# Fitting a minibinder to a bacterial cyclase

The site on this cyclase from the Terrabacteria group poses a mixed chemical problem. Its nonpolar side chains favor burial, but they lie among charged groups and exposed backbone, which need new hydrogen-bond partners when a binder displaces water.

Target sequence: MPVHPGDPRVAFTRVRTHERDGYEVAQLCLGTHSGTHVDAPRHFFPEGATLDLYPLDRLAGPAVVIDCRPAPGAAPIVEAAFLRERLYTYPVAAGGIVLLWTEGATLTAEAAQLLVESGVGLVGTDAPGVDVEPYPAHRLLLGHGILLAENLCGLDRLGPGPVNCALLPLAAVGTDGAPLRAIAWR

Starting binder, 67 residues: SDIVLLSESISDDPEAARASDERFLEIVREVRRRRGEDRELLRQAIFESGAVLRDEAEFEAIARAFQ

Co-folded model of the target and the binder:
């Protein structure tokens, strides 16, 4: 399960056992950004909304998978011009969901700004994050109230184009994000 | 087409995780085949996902995704 360096590791600790106690209890430890997860604005902004303030219908419904994989030998970044061309082919509805099939590529600030201008409500990626330190894409998207889903898998099996999806977060109140159970189909 | 899982299960047992994923996907496939109209089956799928819905509006949002 992917975990950003410095974040809590996922752990199961047996604190009651059948041998000692006659039943089993485990302590599960995980971070709000462990594995496949969703980010809320609080992740980057102290006064940002927490995940529980977003209704689930921001995370379920029609979506578009965009093939953002770099050409062989190219830098692993998603440029605005490239993304604009793809969004022209597969337009996303206002407030809708965009799933970026990147195989690890990150967004430039300009590509993130393009997504802001497109009016999307959620951006998903199969990468560990939409970008890396100093996180201009994270800040642009989350700063405009756009949710981020990260460490998605299976986008290669969907392929590009319109899909339906449901991104179902663990119900944690007052958090900066949560682990997801997520599905998609055509 | 088929239902695609976009997330990893939380588990310290990879084989159990794979079995759980397949059971979950079978329920979701049937929900989709019935176009989200079998409300009891849809509630089962949501329960199996680990999500907890806050109200009926959230349930209806998921149901609409299957229609």

The binder's N-terminal loop pairs with the target backbone at Cys153, Ala182 and Ala184, while three helices and their connecting loops cover the neighboring surface. All structures and binding outcomes here are computed predictions, not measurements. Each candidate is compared with the parent sequence, meaning the best design so far.

## E8K

E8K leaves the ranking essentially unchanged and is not kept. In the binder's N-terminal loop, Glu8 hydrogen-bonds through its backbone to target Thr36, whereas Lys8 rests against target Cys153. The tolerated charge reversal suggests that charge matters little here.

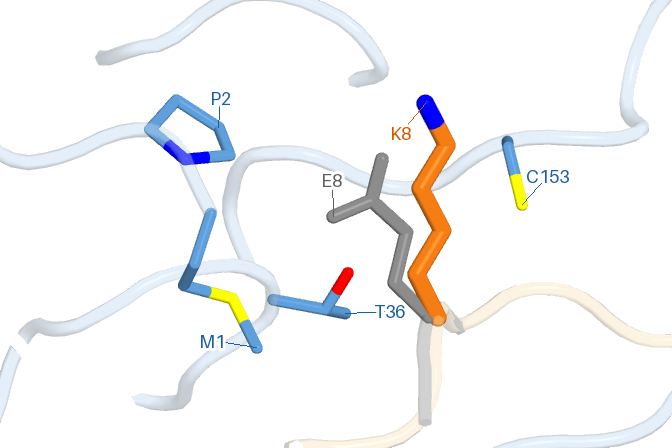
E8K, with the old side chain gray, the new one orange, and target residues including Thr36 and Cys153 blue. Only one of the repeated predictions is pictured each time, with dashes for its possible hydrogen bonds; the discussion ignores those that don't recur across predictions.

## F66R

F66R is predicted to impair binding severely. Phe66, in the binder's third helix, lies against target Trp185. The arginine variant cannot be placed reliably, so its contacts are unknown, but trading an aromatic ring for a charge probably disrupts nonpolar packing.

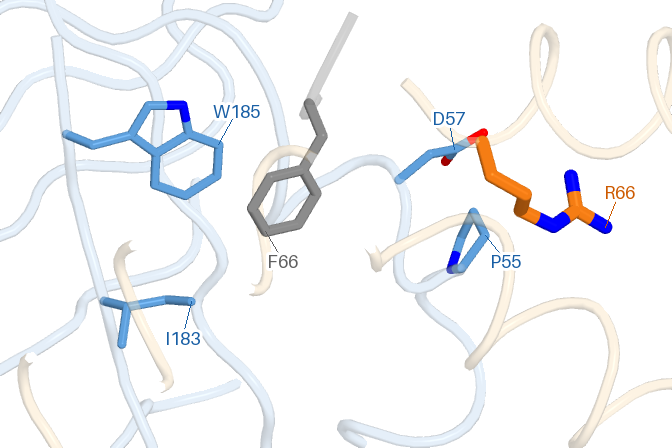
F66R laid onto the earlier design's pose, near target Pro55, Asp57, Ile183 and Trp185.

## D12L

D12L ranks lower than the parent sequence. Binder loop residue Asp12 touches target Phe12 and forms a salt bridge with target Arg14. Leucine preserves only the Phe12 contact, so the missing charge pair is a likely cost.

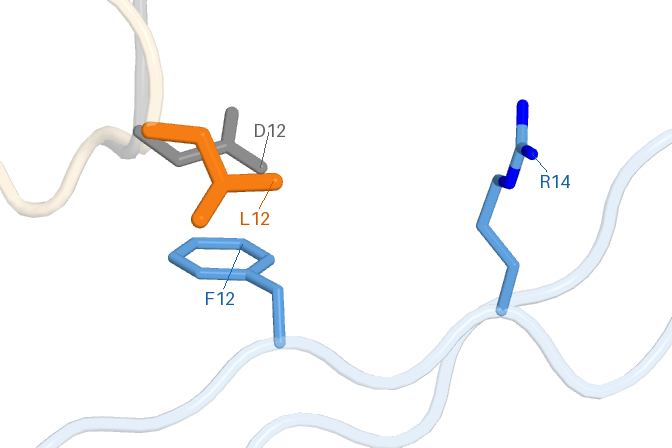
D12L beside target Phe12 and Arg14.

## A51S

A51S comes out ahead in the prediction and is carried forward. In the loop after the binder's second helix, serine retains alanine's contact with target Leu168 and adds a hydrogen bond to the Pro169 backbone. Binder Gly50 also gains a backbone bond with target Ala171, and binder Glu58 meets target Pro55. The small hydroxyl seems to secure this loop without crowding it.

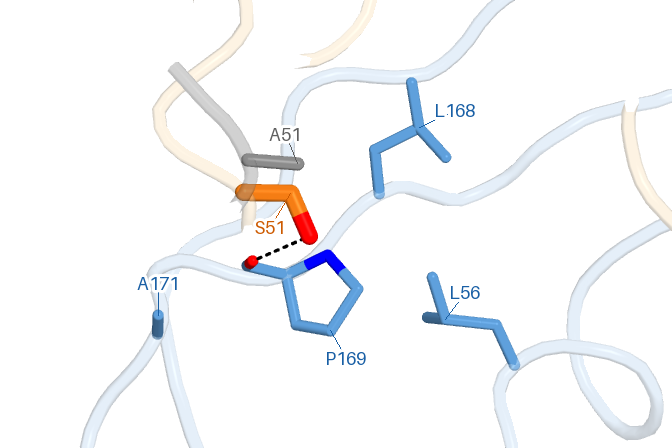
A51S among target Leu56, Leu168, Pro169 and Ala171.

## S1G/D12E/I62V

Together, S1G/D12E/I62V are expected to hurt. At the binder's N-terminus, glycine loses serine's hydrogen bond to the target Arg186 backbone. Glu12 stays on target Phe12 but misses the Arg14 salt bridge, while Val62 in the third helix maintains contact with target Leu56. The polar losses may matter, though no replacement is isolated.

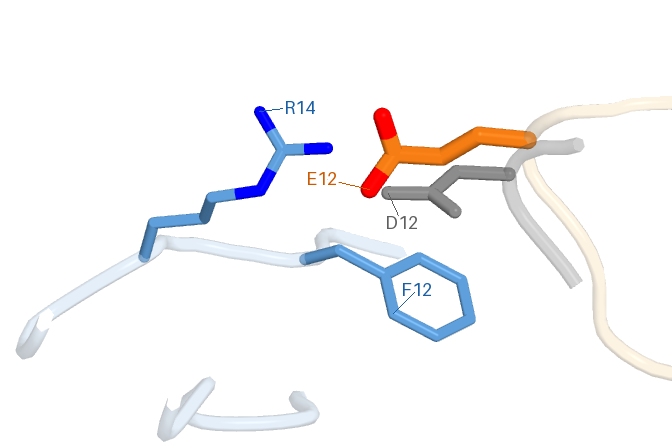
D12E with target Phe12 and Arg14.

## E58F

With E58F, the candidate falls far behind in the prediction. Glu58, in the binder's third helix, contacts target Pro55 and Leu56 and hydrogen-bonds to the Leu56 backbone. Phenylalanine reaches target Leu56, Leu59 and Leu168 but cannot make that bond. The bonds from binder Gly50 to target Ala171 and binder Arg54 to target Asp52 also disappear. Extra nonpolar contact apparently fails to compensate.

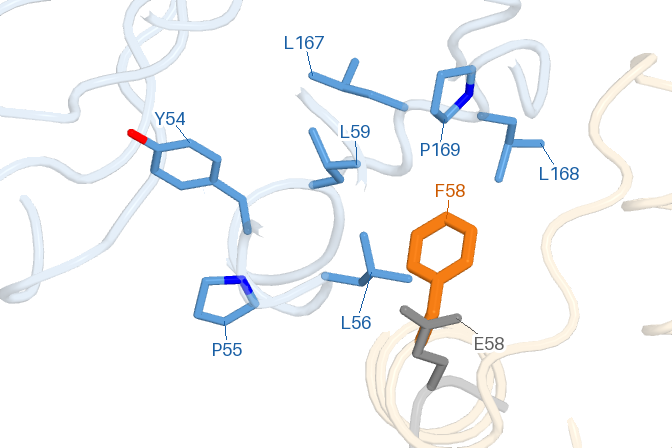
E58F near target Pro55, Leu56, Leu59 and Leu168.

## S1W

S1W ranks far lower. Binder Ser1 hydrogen-bonds to the target Arg186 backbone, whereas tryptophan only grazes target Arg157. A large ring with little to cover seems a poor exchange, although these contacts hardly explain the size of the drop.

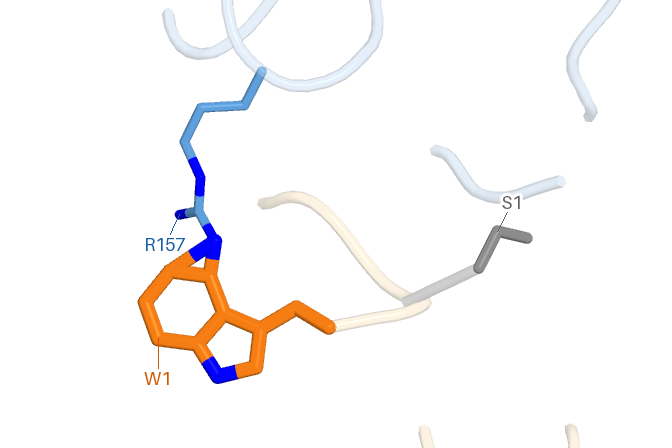
S1W near target Arg157, with the old binder laid onto the new pose.

## E8K/L53A/R54A

The modelled interface deteriorates sharply with E8K/L53A/R54A. Binder Lys8 keeps the backbone bond to target Thr36 and adds contact with Cys153. In the loop before the third helix, position 53 still only brushes target Leu56, but Ala54 loses arginine's bonds to the target backbone at Asp52 and Tyr54. Binder Ile3, Leu6 and Val28 also lose contacts. Since E8K alone is neutral, suspicion falls on the alanines.

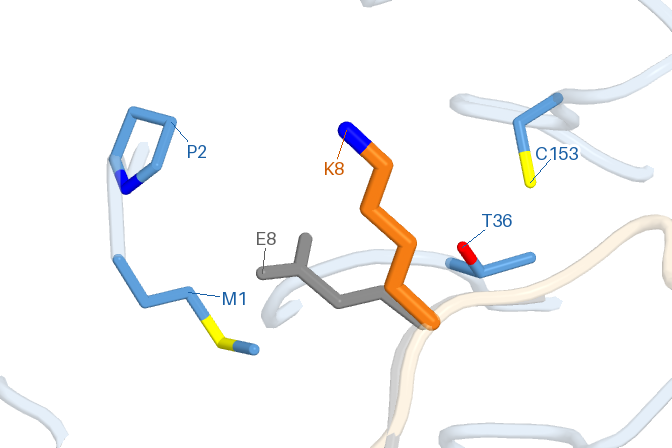
E8K near target Met1, Pro2, Thr36 and Cys153.

## E58Y

E58Y is expected to hurt badly. Like phenylalanine, tyrosine contacts target Leu56, Leu59 and Leu168, and it also hydrogen-bonds to the Leu167 backbone. Yet glutamate's bond to Leu56 is again lost, as is binder Gly50's bond to target Ala171. Both results suggest that a bulky ring here unsettles the neighboring loop.

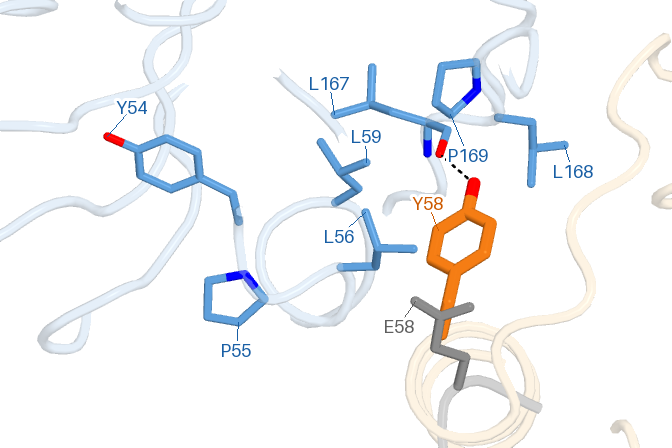
E58Y among target Leu56, Leu59, Leu167 and Leu168.

## D2N/I3V/E58S

D2N/I3V/E58S comes out behind in the prediction. Binder position 2 remains peripheral, while the shorter Val3 holds target Ile183 but no longer reaches Trp185. Ser58 touches target Leu56 without glutamate's hydrogen bond or Pro55 contact, and binder Ser1 loses its bond to target Arg186. Any of these losses could contribute.

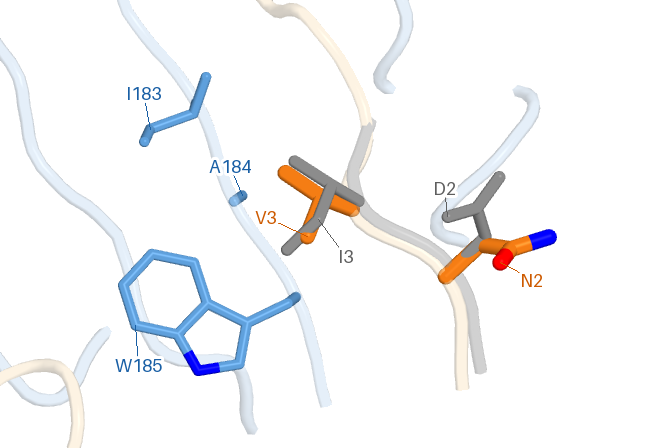
I3V and D2N beside target Ile183, Ala184 and Trp185.

## E8R/D12E/I27L

E8R/D12E/I27L is predicted to impair binding. Binder Arg8 retains the bond to target Thr36 and adds contact with Cys153. Binder Glu12 meets target Ala11 and Phe12 and bonds to the latter's backbone, but lacks the Arg14 salt bridge. Position 27, in the first helix, has no consistent target contact either way. The lost bridge is plausible as a cause, as is altered packing within the binder.

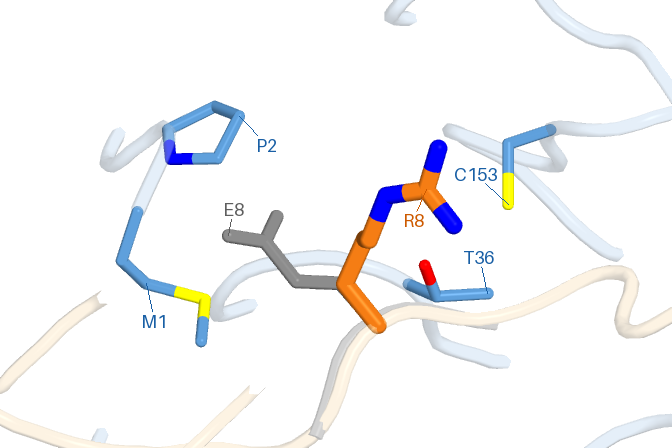
E8R near target Met1, Pro2, Thr36 and Cys153.

## V28F

The modelled interface improves with V28F, which joins the parent sequence. From the binder's first helix, valine reaches only target Ile183, while phenylalanine spans Ile183 and Leu168. Covering this nonpolar patch apparently outweighs the contacts lost between binder Ser49, Ser51 and Arg54 and target Arg181, Leu168 and Tyr54, respectively.

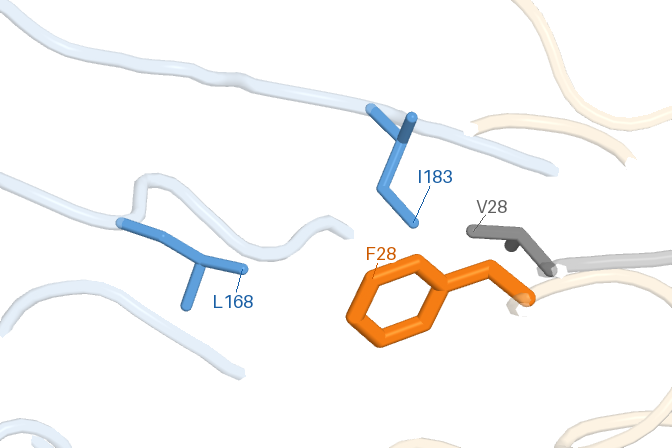
V28F beside target Leu168 and Ile183.

## R32H

R32H ranks lower. Arg32, in the binder's first helix, lies along target Trp185 and hydrogen-bonds to the Arg186 backbone. Histidine keeps the tryptophan contact but loses the bond, probably because it lacks arginine's reach.

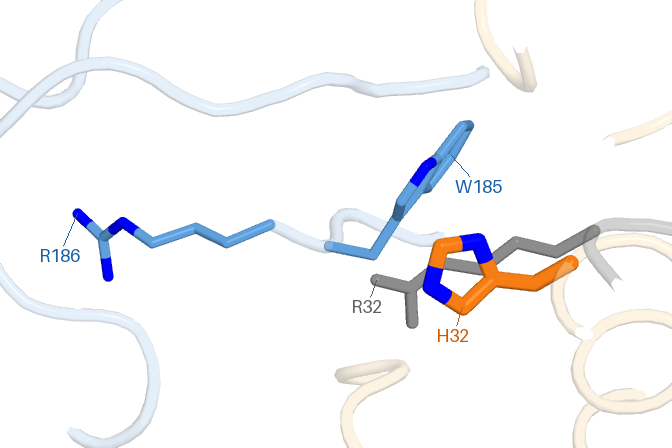
R32H with target Trp185 and Arg186.

## S11A

S11A makes no appreciable difference to the prediction, and the parent sequence stands. Both side chains merely skim target Phe12, suggesting that the hydroxyl at this binder loop position contributes little.

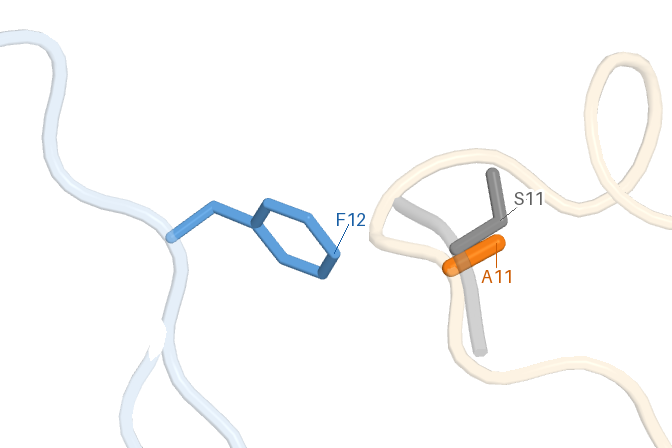
S11A next to target Phe12.

## R54A

On its own, R54A is expected to hurt. Binder Arg54 now contacts target Pro55 and bonds to the Asp52 backbone, while alanine makes no lasting contact. The long side chain seems useful for reaching this edge of the site.

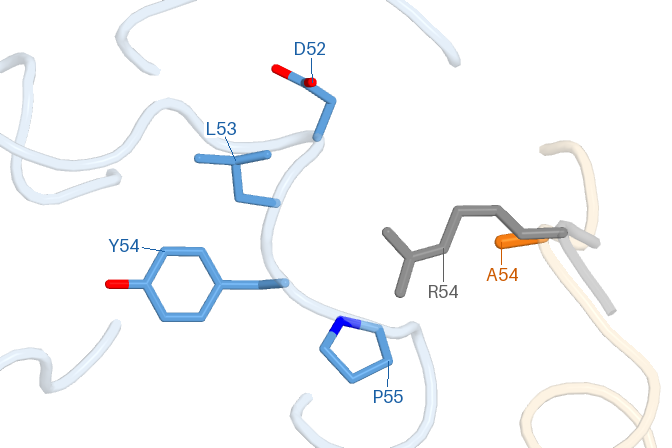
R54A near target Asp52, Leu53, Tyr54 and Pro55.

## I10K/D12P/A65L

I10K/D12P/A65L is predicted to improve binding, and all three replacements are kept. Binder Lys10 touches target Gly35 in place of isoleucine's partners Met1, Phe12, Leu28 and Pro179. Binder position 12 shifts from target Phe12 to Val10. Asp12 already lacks its salt bridge in this parent sequence, which may make it easier to replace.

In the third helix, Leu65 extends alanine's contact with target Trp185 to Ala60, Gly61 and Asn164, and its backbone bonds to Trp185. Binder Phe24 and Ile62 also gain contacts, while binder Ala61 leaves target Asp57. Fuller packing by leucine is an appealing explanation, but the credit belongs to the combination.

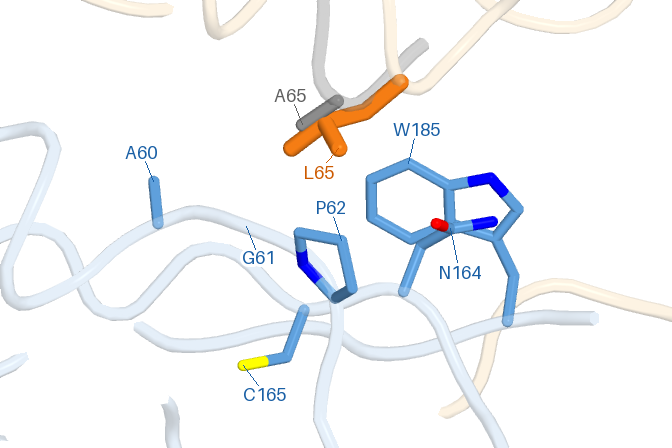
A65L among target Ala60, Gly61, Asn164 and Trp185.

## L5M/K10M/R32Q

L5M/K10M/R32Q comes out behind in the prediction. Binder loop position 5 stays marginal, and Met10 exchanges target Gly35 for Met1, Leu30 and Pro179. Binder Gln32 loses the bond to target Arg186 and scarcely reaches Trp185, while binder Phe24 leaves target Leu168 and Ala182. The resemblance to R32H points toward position 32 without isolating it.

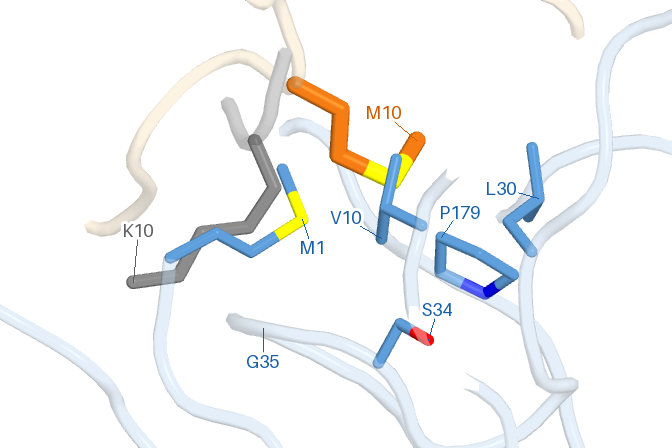
K10M near target Met1, Leu30, Gly35 and Pro179.

## The resulting design

The best design overall carries I10K/D12P/V28F/A51S/A65L. It ranks far higher than the start, and its interface is predicted with confidence.

Final sequence: SDIVLLSESKSPDPEAARASDERFLEIFREVRRRRGEDRELLRQAIFESGSVLRDEAEFEAIARLFQ

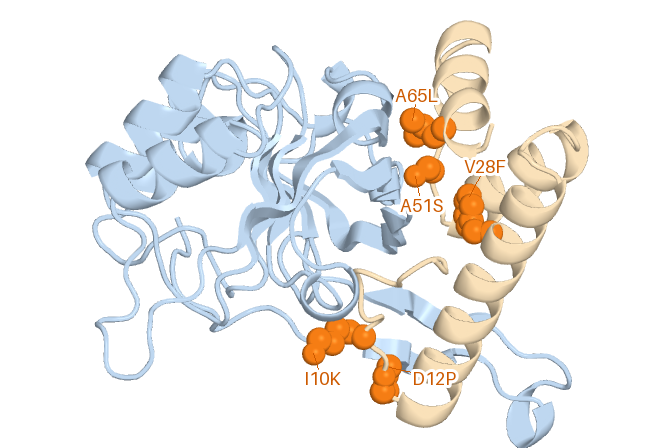
The final complex, with the target pale blue, the binder pale orange, and side chains that differ from the start as orange spheres.

## What this target wants from a binder

The predictions favor nonpolar packing framed by hydrogen bonds to the target's backbone. Binder Val4, Leu6 and Ser7 anchor the N-terminal loop, and Asp21 pairs with target Arg181, although these positions are untested. Aromatic rings at binder positions 24 and 28 cover target Leu168 and Ile183. Binder Ile3, Leu65 and Phe66 surround target Trp185, with Leu65 supported only alongside Lys10 and Pro12.

At the binder's polar positions, the predictions prefer a small hydroxyl at 51, long arginines at 32 and 54, and glutamate at 58, while 8 and 11 tolerate the single replacements tried. They disfavor aromatic rings at 58, tryptophan at 1, arginine at 66, and shorter side chains at 32 or 54 that no longer reach their target partners.